Editing an antibody Fv against a DUF1858 domain-containing protein

The target, a DUF1858 domain-containing protein from Tissierellia: MKLEKSTKIGELVEKYPEVKNFLKTLSPEYSNLDNPELFAMMKDIATLEMVAIKGGFEFDELKEKLENFINA

The starting Fv: VH: QVQLVQSGAEVKKPGSSVKVSCKASGYTSTSYNINWVRQAPGQGLEYLGIIIDKKGSANYNEKFKGRVTITADKSTSTAYMELSSLRSEDTAVYYCARLFRLEPSPLSFEYVWGQGTMVTVSS VL: DVVMTQSPLSLPVTLGQPASISCRSSQSLLDNYFFPSLYWFQQRPGQSPRRLIYQVSNRDSGVPDRFSGSGSGTDFTLKISRVEAEDVGVYYCMQDHGYFQTFGQGTKLEIK

Predicted structure:
């Protein structure tokens, strides 16, 4: 899938379920991805731009890391 | 080891501007956000803003919107905070802070603060 | 804007006794924020602040296990199970909703 700033975290995790665990290896700020109540609330709201900000990444940096993981 | 080294203390007149630098050293950059926080003498911490990329993806505390500009220079691993139209109430220690990865583990991080920059605004 | 309110603002504690610091947000951090984030910072006298707790309850690297965080929604707590002399300082809660952060007023912990 094409990863854009507006891409929702739920879309990404639905198509590539292991992305959730991969993100947790990138920053301790992503540890709450394991909380199913929080994830269910946020999956259709949180964009990849917001995910990048939360982890302290530039968007293009996060995008590259995700693409490398998905295509491996 | 990772350090954030800030520019030296400044004494400014009301109405002028100050630009504080914050340089990462001992570390090859990953693009983690850089936060700016200040502390007036005897007071608590006050958030100014954040930058997550070197070209100006910045968000500001609305209290300072229009007076604060946060930028970065990726070639020097240095972030800048500029505060304009200075008032005596802006007298404070200004801090930068960011999340760093501690080598060699990809899961080891530390949240590091700079040493602070005293800005004194007086007539 | 989210307002963070700490209590107490001054906390005298006898060495070896527990301490508890409360932080309340004006809006639910669970309902209104992506990856709800409540942090605790410690500032020892004359030093830059140090992060103690991230994501409500996770201790940062090198933070002793006598520190614990808890809470949800609007109400959050930092506990120190047994206060030691090096715990003197000011403690701040902070919320982060991804675009900007806000701090509580701080709680000054002192040995009485």
């Amino acid at each position: 899938m094409k990863l854009e700033k507006s891409t929702k975290i739920g879309e990404l995790v639905e198509k590539y379920p292991e992305v959730k665990n991969f993100l947790k290896t990138l920053s301790p700020e992503y540890s709450n991805l394991d909380n199913p109540e929080l994830f269910a609330m946020m999956k259709d709201i949180a964009t990849l731009e917001m995910v990048a900000i939360k982890g302290g990444f530039e968007f293009d940096e996060l995008k590259e890391k995700l693409e490398n993981f998905i295509n491996a | 080891q990772v350090q954030l080294v800030q520019s030296g203390a400044e004494v400014k007149k009301p109405g002028s501007s100050v630009k504080v630098s914050c340089k990462a050293s001992g570390y090859t950059s990953t693009s983690y956000n850089i936060n700016w926080v200040r502390q007036a003498p005897g007071q608590g911490l006050e958030y100014l803003g954040i930058i997550i990329d070197k070209k100006g993806s910045a968000n500001y505390n609305e209290k300072f919107k229009g007076r604060v500009t946060i930028t970065a220079d990726k070639s020097t691993s240095t972030a800048y905070m500029e505060l304009s139209s200075l008032r005596s109430e802006d007298t404070a220690v200004y801090y930068c802070a960011r999340l760093f990865r501690l080598e060699p583990s990809p899961l080891s991080f530390e949240y590091v603060w700079g040493q602070g920059t005293m800005v004194t605004v007086s007539s | 804007d989210v307002v963070m309110t700490q209590s107490p603002l001054s906390l005298p504690v006898t060495l070896g006794q527990p301490a508890s610091i409360s932080c309340r947000s004006s809006q639910s951090l669970l309902d209104n924020y992506f990856f709800p984030s409540l942090y605790w910072f410690q500032q020892r006298p004359g030093q830059s602040p140090r992060r103690l707790i991230y994501q409500v309850s996770n201790r940062d690297s090198g933070v002793p296990d006598r520190f614990s965080g808890s809470g949800s929604g609007t109400d959050f707590t930092l506990k120190i199970s047994r206060v030691e002399a090096e715990d003197v300082g000011v403690y701040y809660c902070m919320q982060d909703h991804g675009y900007f952060q806000t701090f509580g007023q701080g709680t000054k912990l002192e040995i009485k």

Binder residues carry H: for the heavy chain or L: for the light, and target residues have no prefix. Numbering is sequential along each chain and follows no antibody scheme.

At the start, CDR-L1 covers a nonpolar patch made of L33, L38, M41, M42, A46 and M50. Polar light-chain residues meet E29, N32 and K54. CDR-H3 lies along T25 to P28, while the other heavy-chain loops reach I53, F57 and E58. Every structure and binding effect here is a computed prediction, not a measurement. Each variant is made from the best design so far, the parent, and compared with it.

1. What do H:P106G, H:L107Q and L:Q101Y do together? They give a predicted loss. In the parent, H:L107 rests against T25, H:P106 grazes it, and L:Q101 has no lasting contact. The variant cannot be placed reliably, so its contacts offer no explanation.

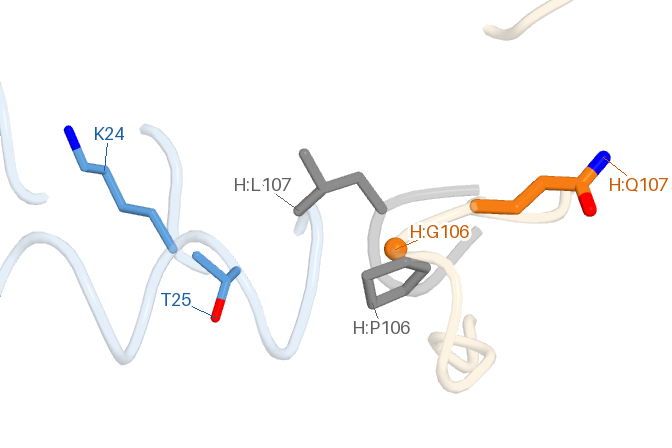
H:L107Q and H:P106G are laid onto the parent's pose near K24 and T25, with old side chains gray, new ones orange and target residues blue. Throughout, dashed lines are the polar contacts of just the one model drawn; some don't hold up in repeat predictions, and the text doesn't count them.

2. How does a variant with H:P106T, L:L30V and L:Q55N fare? It shows a large predicted gain and becomes the parent. In CDR-L2, the shorter L:N55 keeps the hydrogen bonds to N32 and the E29 backbone and adds others to S31 and K54. L:V30 keeps M41 but leaves L38, and H:T106 makes no steady contact. The pose shifts, bringing H:Y32 to E58 and H:N33 to I53 at the cost of some CDR-H3 packing. The richer polar network may explain the gain, though no edit is isolated.

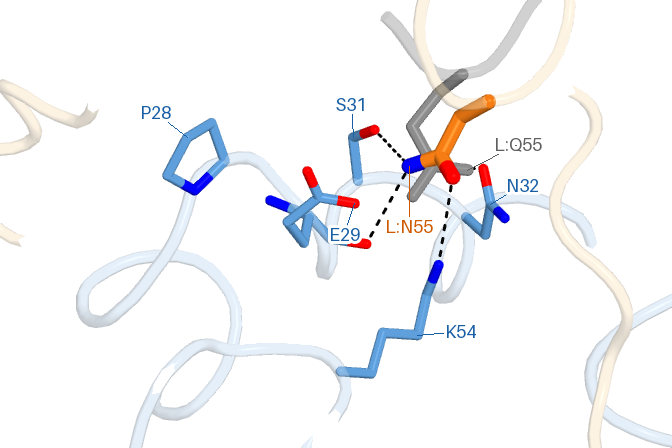
L:Q55N is shown with E29, S31, N32 and K54.

3. What follows from H:S31E, H:L99F and L:S37Y? A large predicted loss follows. H:E31 loses the serine's faint contacts, while H:F99 reaches beyond E29 to G55 and G56. L:Y37 trades a hydrogen bond with K54 for one to the E29 backbone and lies against N32 and K54. Elsewhere, H:L107 leaves S27 and P28 and H:Y32 loses its bond to E58, so the new rings may disturb the fit.

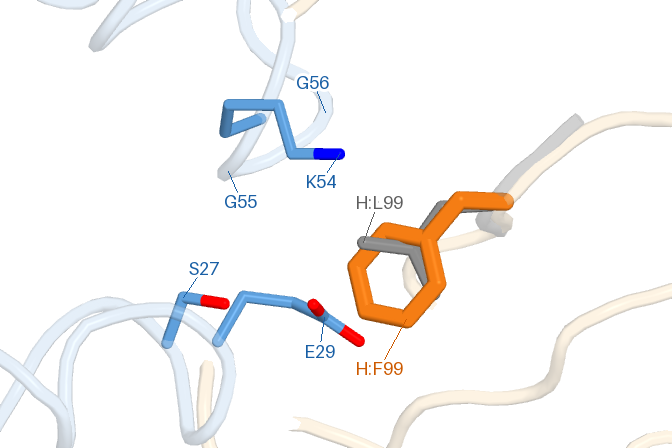
H:L99F is shown with E29, G55 and G56.

4. What about H:T30Y, H:R101F and L:F34V? The predicted loss is large. In the parent, H:T30 skims E58, H:R101 lies on F57 and forms a salt bridge with E61, and L:F34 meets A46 and M50. Phenylalanine cannot keep that bridge, a possible cause, but the variant has no dependable pose.

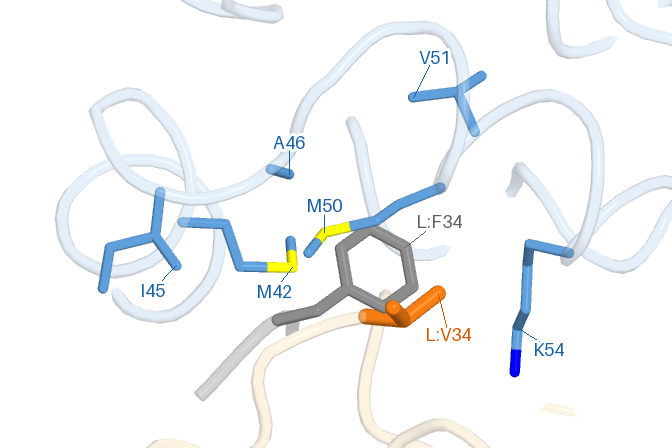
L:F34V is shown with M42, A46 and M50.

5. What does H:N33L do in CDR-H1? It brings a predicted gain and is carried forward. The asparagine touches I53 and hydrogen-bonds to the F57 backbone. Leucine gives up that bond and fits against I53, G56 and F57, suggesting that nonpolar packing is worth more here. CDR-H2 also adds contacts with E58 and a salt bridge from H:K55 to D60, while H:D53 no longer sits close to the like-charged E49.

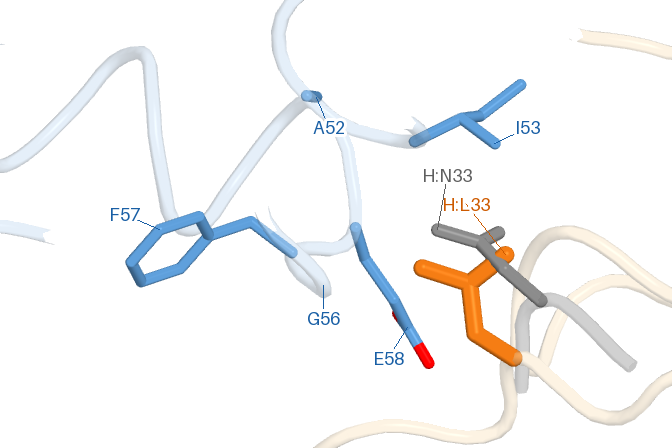
H:N33L is shown with I53, G56 and F57.

6. How does H:L107P affect the design? The result is a predicted loss. This CDR-H3 leucine now spans L26, S27 and P28, whereas proline holds no steady contact, probably because its ring lacks the reach. The salt bridge from H:K55 to D60 also goes.

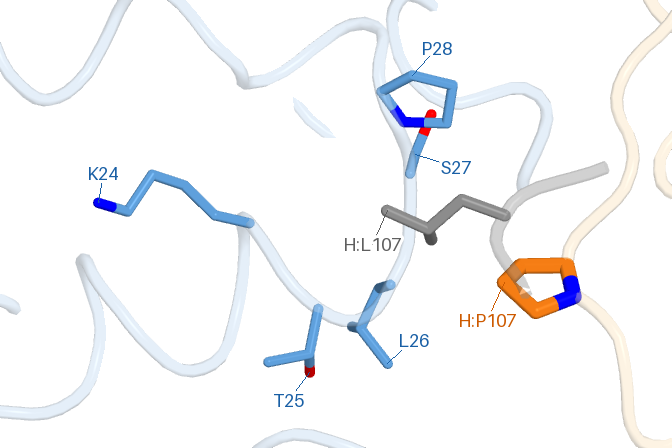
H:L107P is shown with L26, S27 and P28.

7. What comes of H:Y32N? It yields a predicted loss. Both residues hydrogen-bond to E58 through their backbone, so that contact does not explain the difference. The effect may be indirect, since H:K55 loses its bridge to D60, even as CDR-L1 adds contacts with A46 and N32.

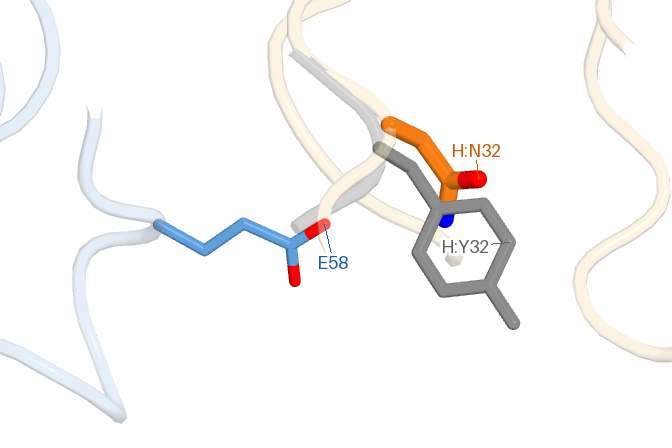
H:Y32N is shown with E58.

8. What happens with H:D53N in CDR-H2? There is a large predicted loss. The aspartate forms a salt bridge with K5 and touches E58. Asparagine is similar in size but neutral, which points to the charge as important, although the variant's pose is uncertain.

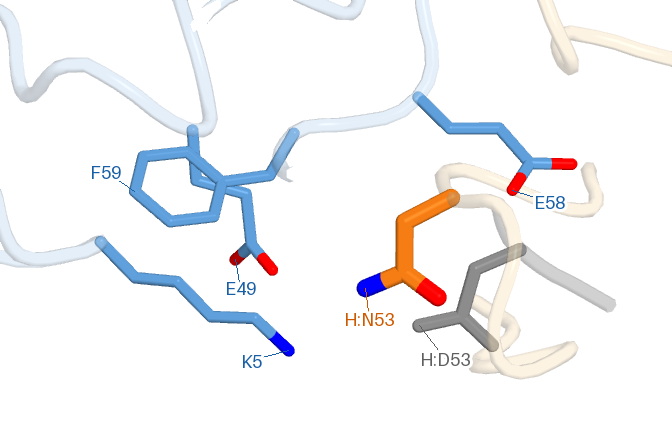
H:D53N is laid onto the parent's pose near K5, E49 and E58.

9. Where do H:S31D, H:I52T and L:F34V lead? They lead to a large predicted loss. In the parent, H:S31 brushes G56, E58 and E61, H:I52 meets I53, and L:F34 now sits among Y30, L33, M42, V51 and K54. An acid near two glutamates or reduced nonpolar packing could be responsible, but no reliable pose separates these ideas.

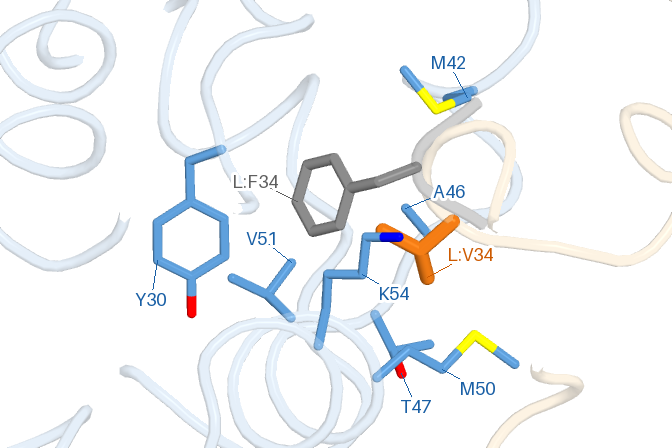
L:F34V is shown with Y30, M42, V51 and K54.

10. What does H:R101W do alone? It causes a large predicted loss. This CDR-H3 arginine hydrogen-bonds to the G56 backbone, lies along F57 and pairs with E61. The variant cannot be positioned with confidence, plausibly because a rigid, neutral ring cannot fill all those roles.

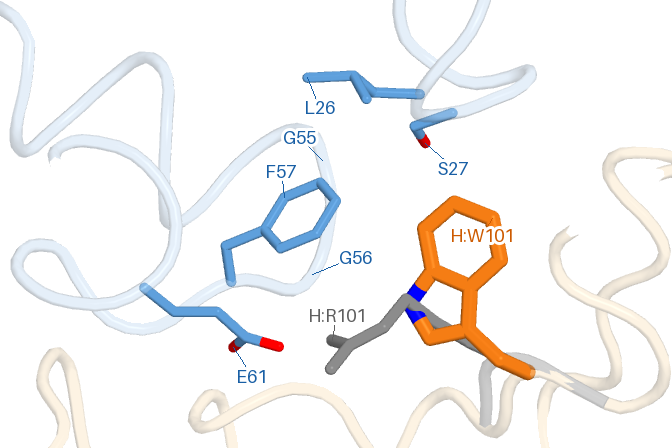
H:R101W is laid onto the parent's pose near G56, F57 and E61.

11. How does H:L107V compare with the parent? It comes out as a large predicted loss. Valine touches T25 instead of L26, S27 and P28, and H:D53 comes off E58. Being nonpolar is apparently not enough here, and leucine's length and shape seem to matter.

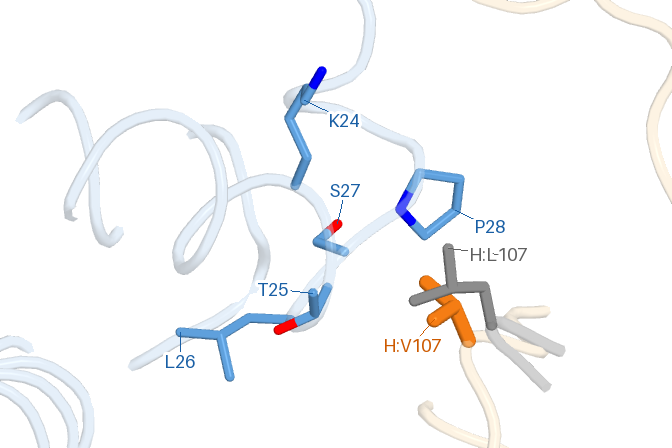
H:L107V is shown with the stretch from K24 to P28.

12. What does L:F34V do alone? It gives a predicted gain, and this variant becomes the parent. Valine settles on A46 and M50 in place of the ring's contacts with Y30, L33, M42, V51 and K54. The neighboring L:F35 picks up V51 and covers that whole group, so one ring may fit better than two. The losses in variants 4 and 9 therefore probably stem from their other edits, although variant 4 has a different parent.

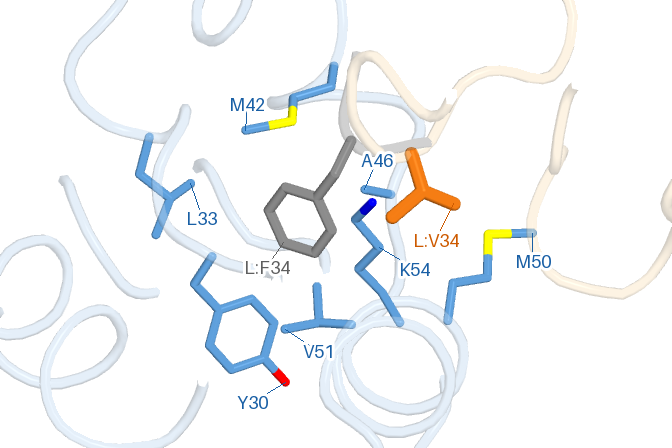
L:F34V is shown with Y30, A46, M50 and V51.

13. What is the effect of H:I50F, L:V30M and L:D31E? Together they produce a large predicted loss. H:F50 presses more closely on I53, L:M30 adds L38 to M41, and L:E31 just reaches M41. Yet H:Y32 loses its bond to E58, H:L33 leaves F57 and L:Y99 stops packing against E49. The added bulk may unseat contacts elsewhere.

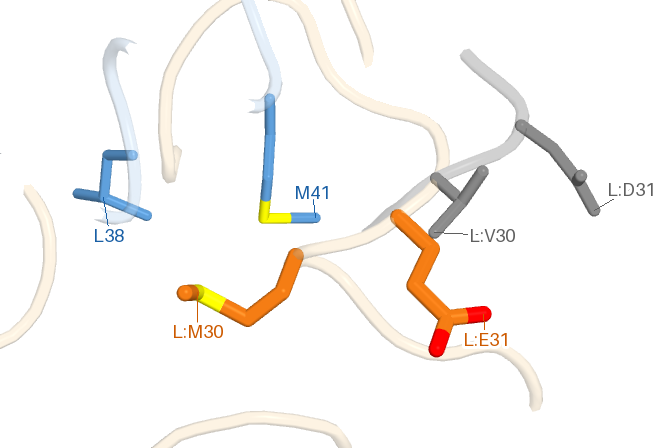
L:V30M and L:D31E are shown near L38 and M41, with the parent laid onto the variant's pose.

14. What does L:P36S change? Predicted binding is about level, and the parent stays. Proline rests on L38 and makes a backbone hydrogen bond to N32, while serine only grazes both. Those contacts seem to contribute little on balance.

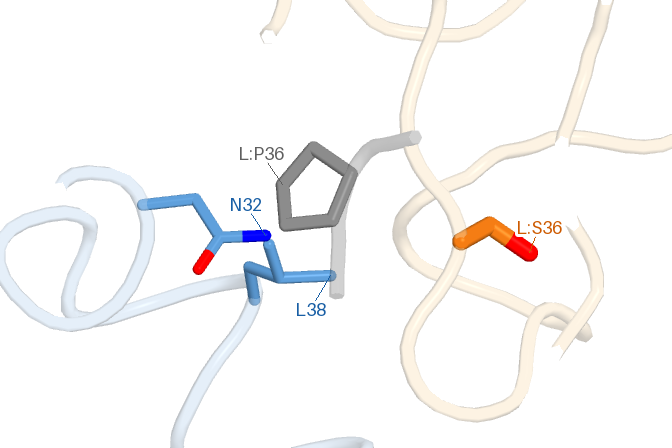
L:P36S is shown with N32 and L38.

15. How does H:L107P fare in the current parent? Again it is a predicted loss. Proline gives up L26, S27 and P28, this time with no accompanying changes elsewhere, which strengthens the case for the leucine's own packing.

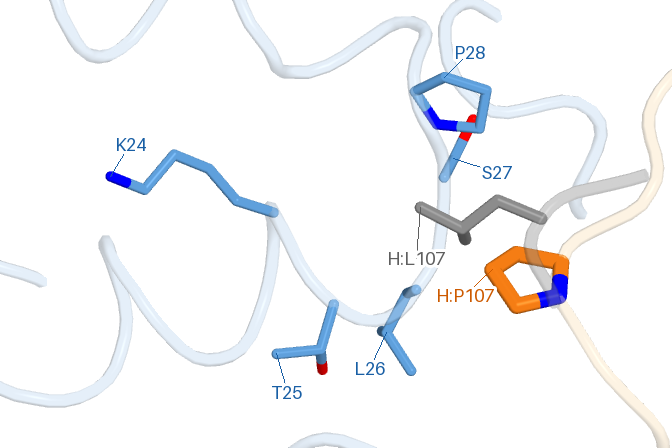
H:L107P is shown with the stretch from K24 to P28.

16. What results from H:R101K, H:P104D and L:F35M? The variant takes a large predicted loss. H:K101 keeps the charge but none of the arginine's contacts, and H:D104 loses a light touch on T25. L:M35 keeps M42, V51 and K54 and adds A46, but lets go of Y30 and L33. Losing either the arginine or the ring could account for the result.

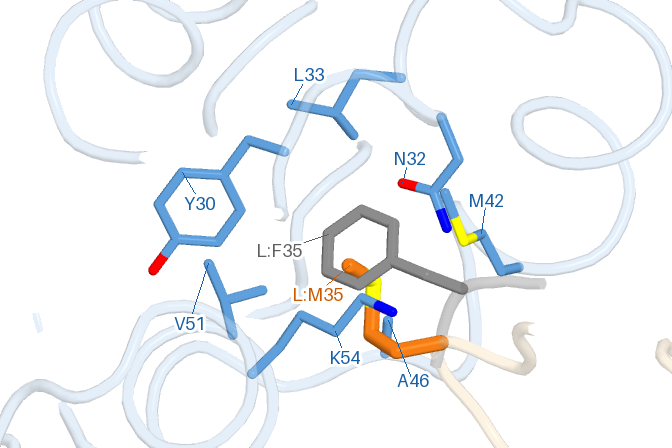
L:F35M is shown with Y30, L33, M42 and A46.

17. How do H:Y32D, L:Y39K and L:N55Q play out? They amount to a large predicted loss. H:D32 puts a negative charge near E58 in place of a backbone bond. L:K39 forms a salt bridge with E29 but loses the tyrosine's hydrogen bond to K54, and L:Q55 and L:S37 no longer bond to K54 either. Repulsion and the broken network are both plausible causes.

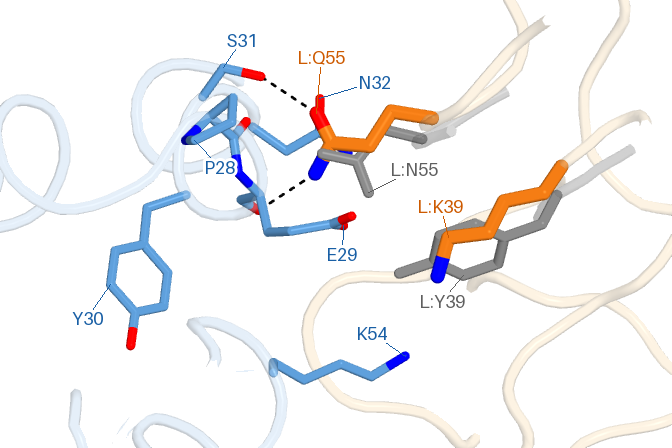
L:N55Q and L:Y39K are shown with E29, S31, N32 and K54.

The best design overall is variant 12, a large predicted gain over the start with a confidently modelled interface. It carries H:N33L, H:P106T, L:L30V, L:F34V and L:Q55N.

Its sequence: VH: QVQLVQSGAEVKKPGSSVKVSCKASGYTSTSYLINWVRQAPGQGLEYLGIIIDKKGSANYNEKFKGRVTITADKSTSTAYMELSSLRSEDTAVYYCARLFRLEPSTLSFEYVWGQGTMVTVSS VL: DVVMTQSPLSLPVTLGQPASISCRSSQSLVDNYVFPSLYWFQQRPGQSPRRLIYNVSNRDSGVPDRFSGSGSGTDFTLKISRVEAEDVGVYYCMQDHGYFQTFGQGTKLEIK

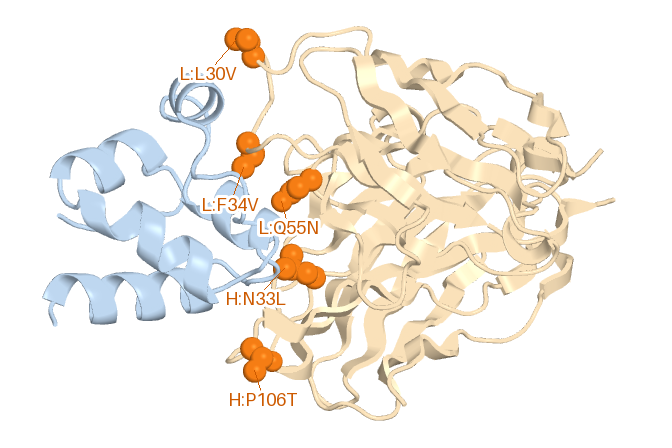
The final complex is shown with the target pale blue, the binder pale orange and side chains that differ from the start as orange spheres.

On the heavy chain, the predictions favor leucine at H:33 against I53, G56 and F57, and leucine at H:107 across L26 to P28. They also favor an acid at H:53, near K5, arginine at H:101 for G56, F57 and E61, and tyrosine over asparagine at H:32.

On the light chain, they favor a small nonpolar residue at L:34. Combined edits give weaker support for an aromatic ring at L:35 and for L:S37, L:Y39 and L:N55 as hydrogen-bond partners of K54. The predictions discourage shortening H:L107, neutralizing H:D53 and replacing H:R101. More tentatively, they argue against acids at H:31 or H:32 near E58, and against bulk that wins local contacts at the expense of the wider interface.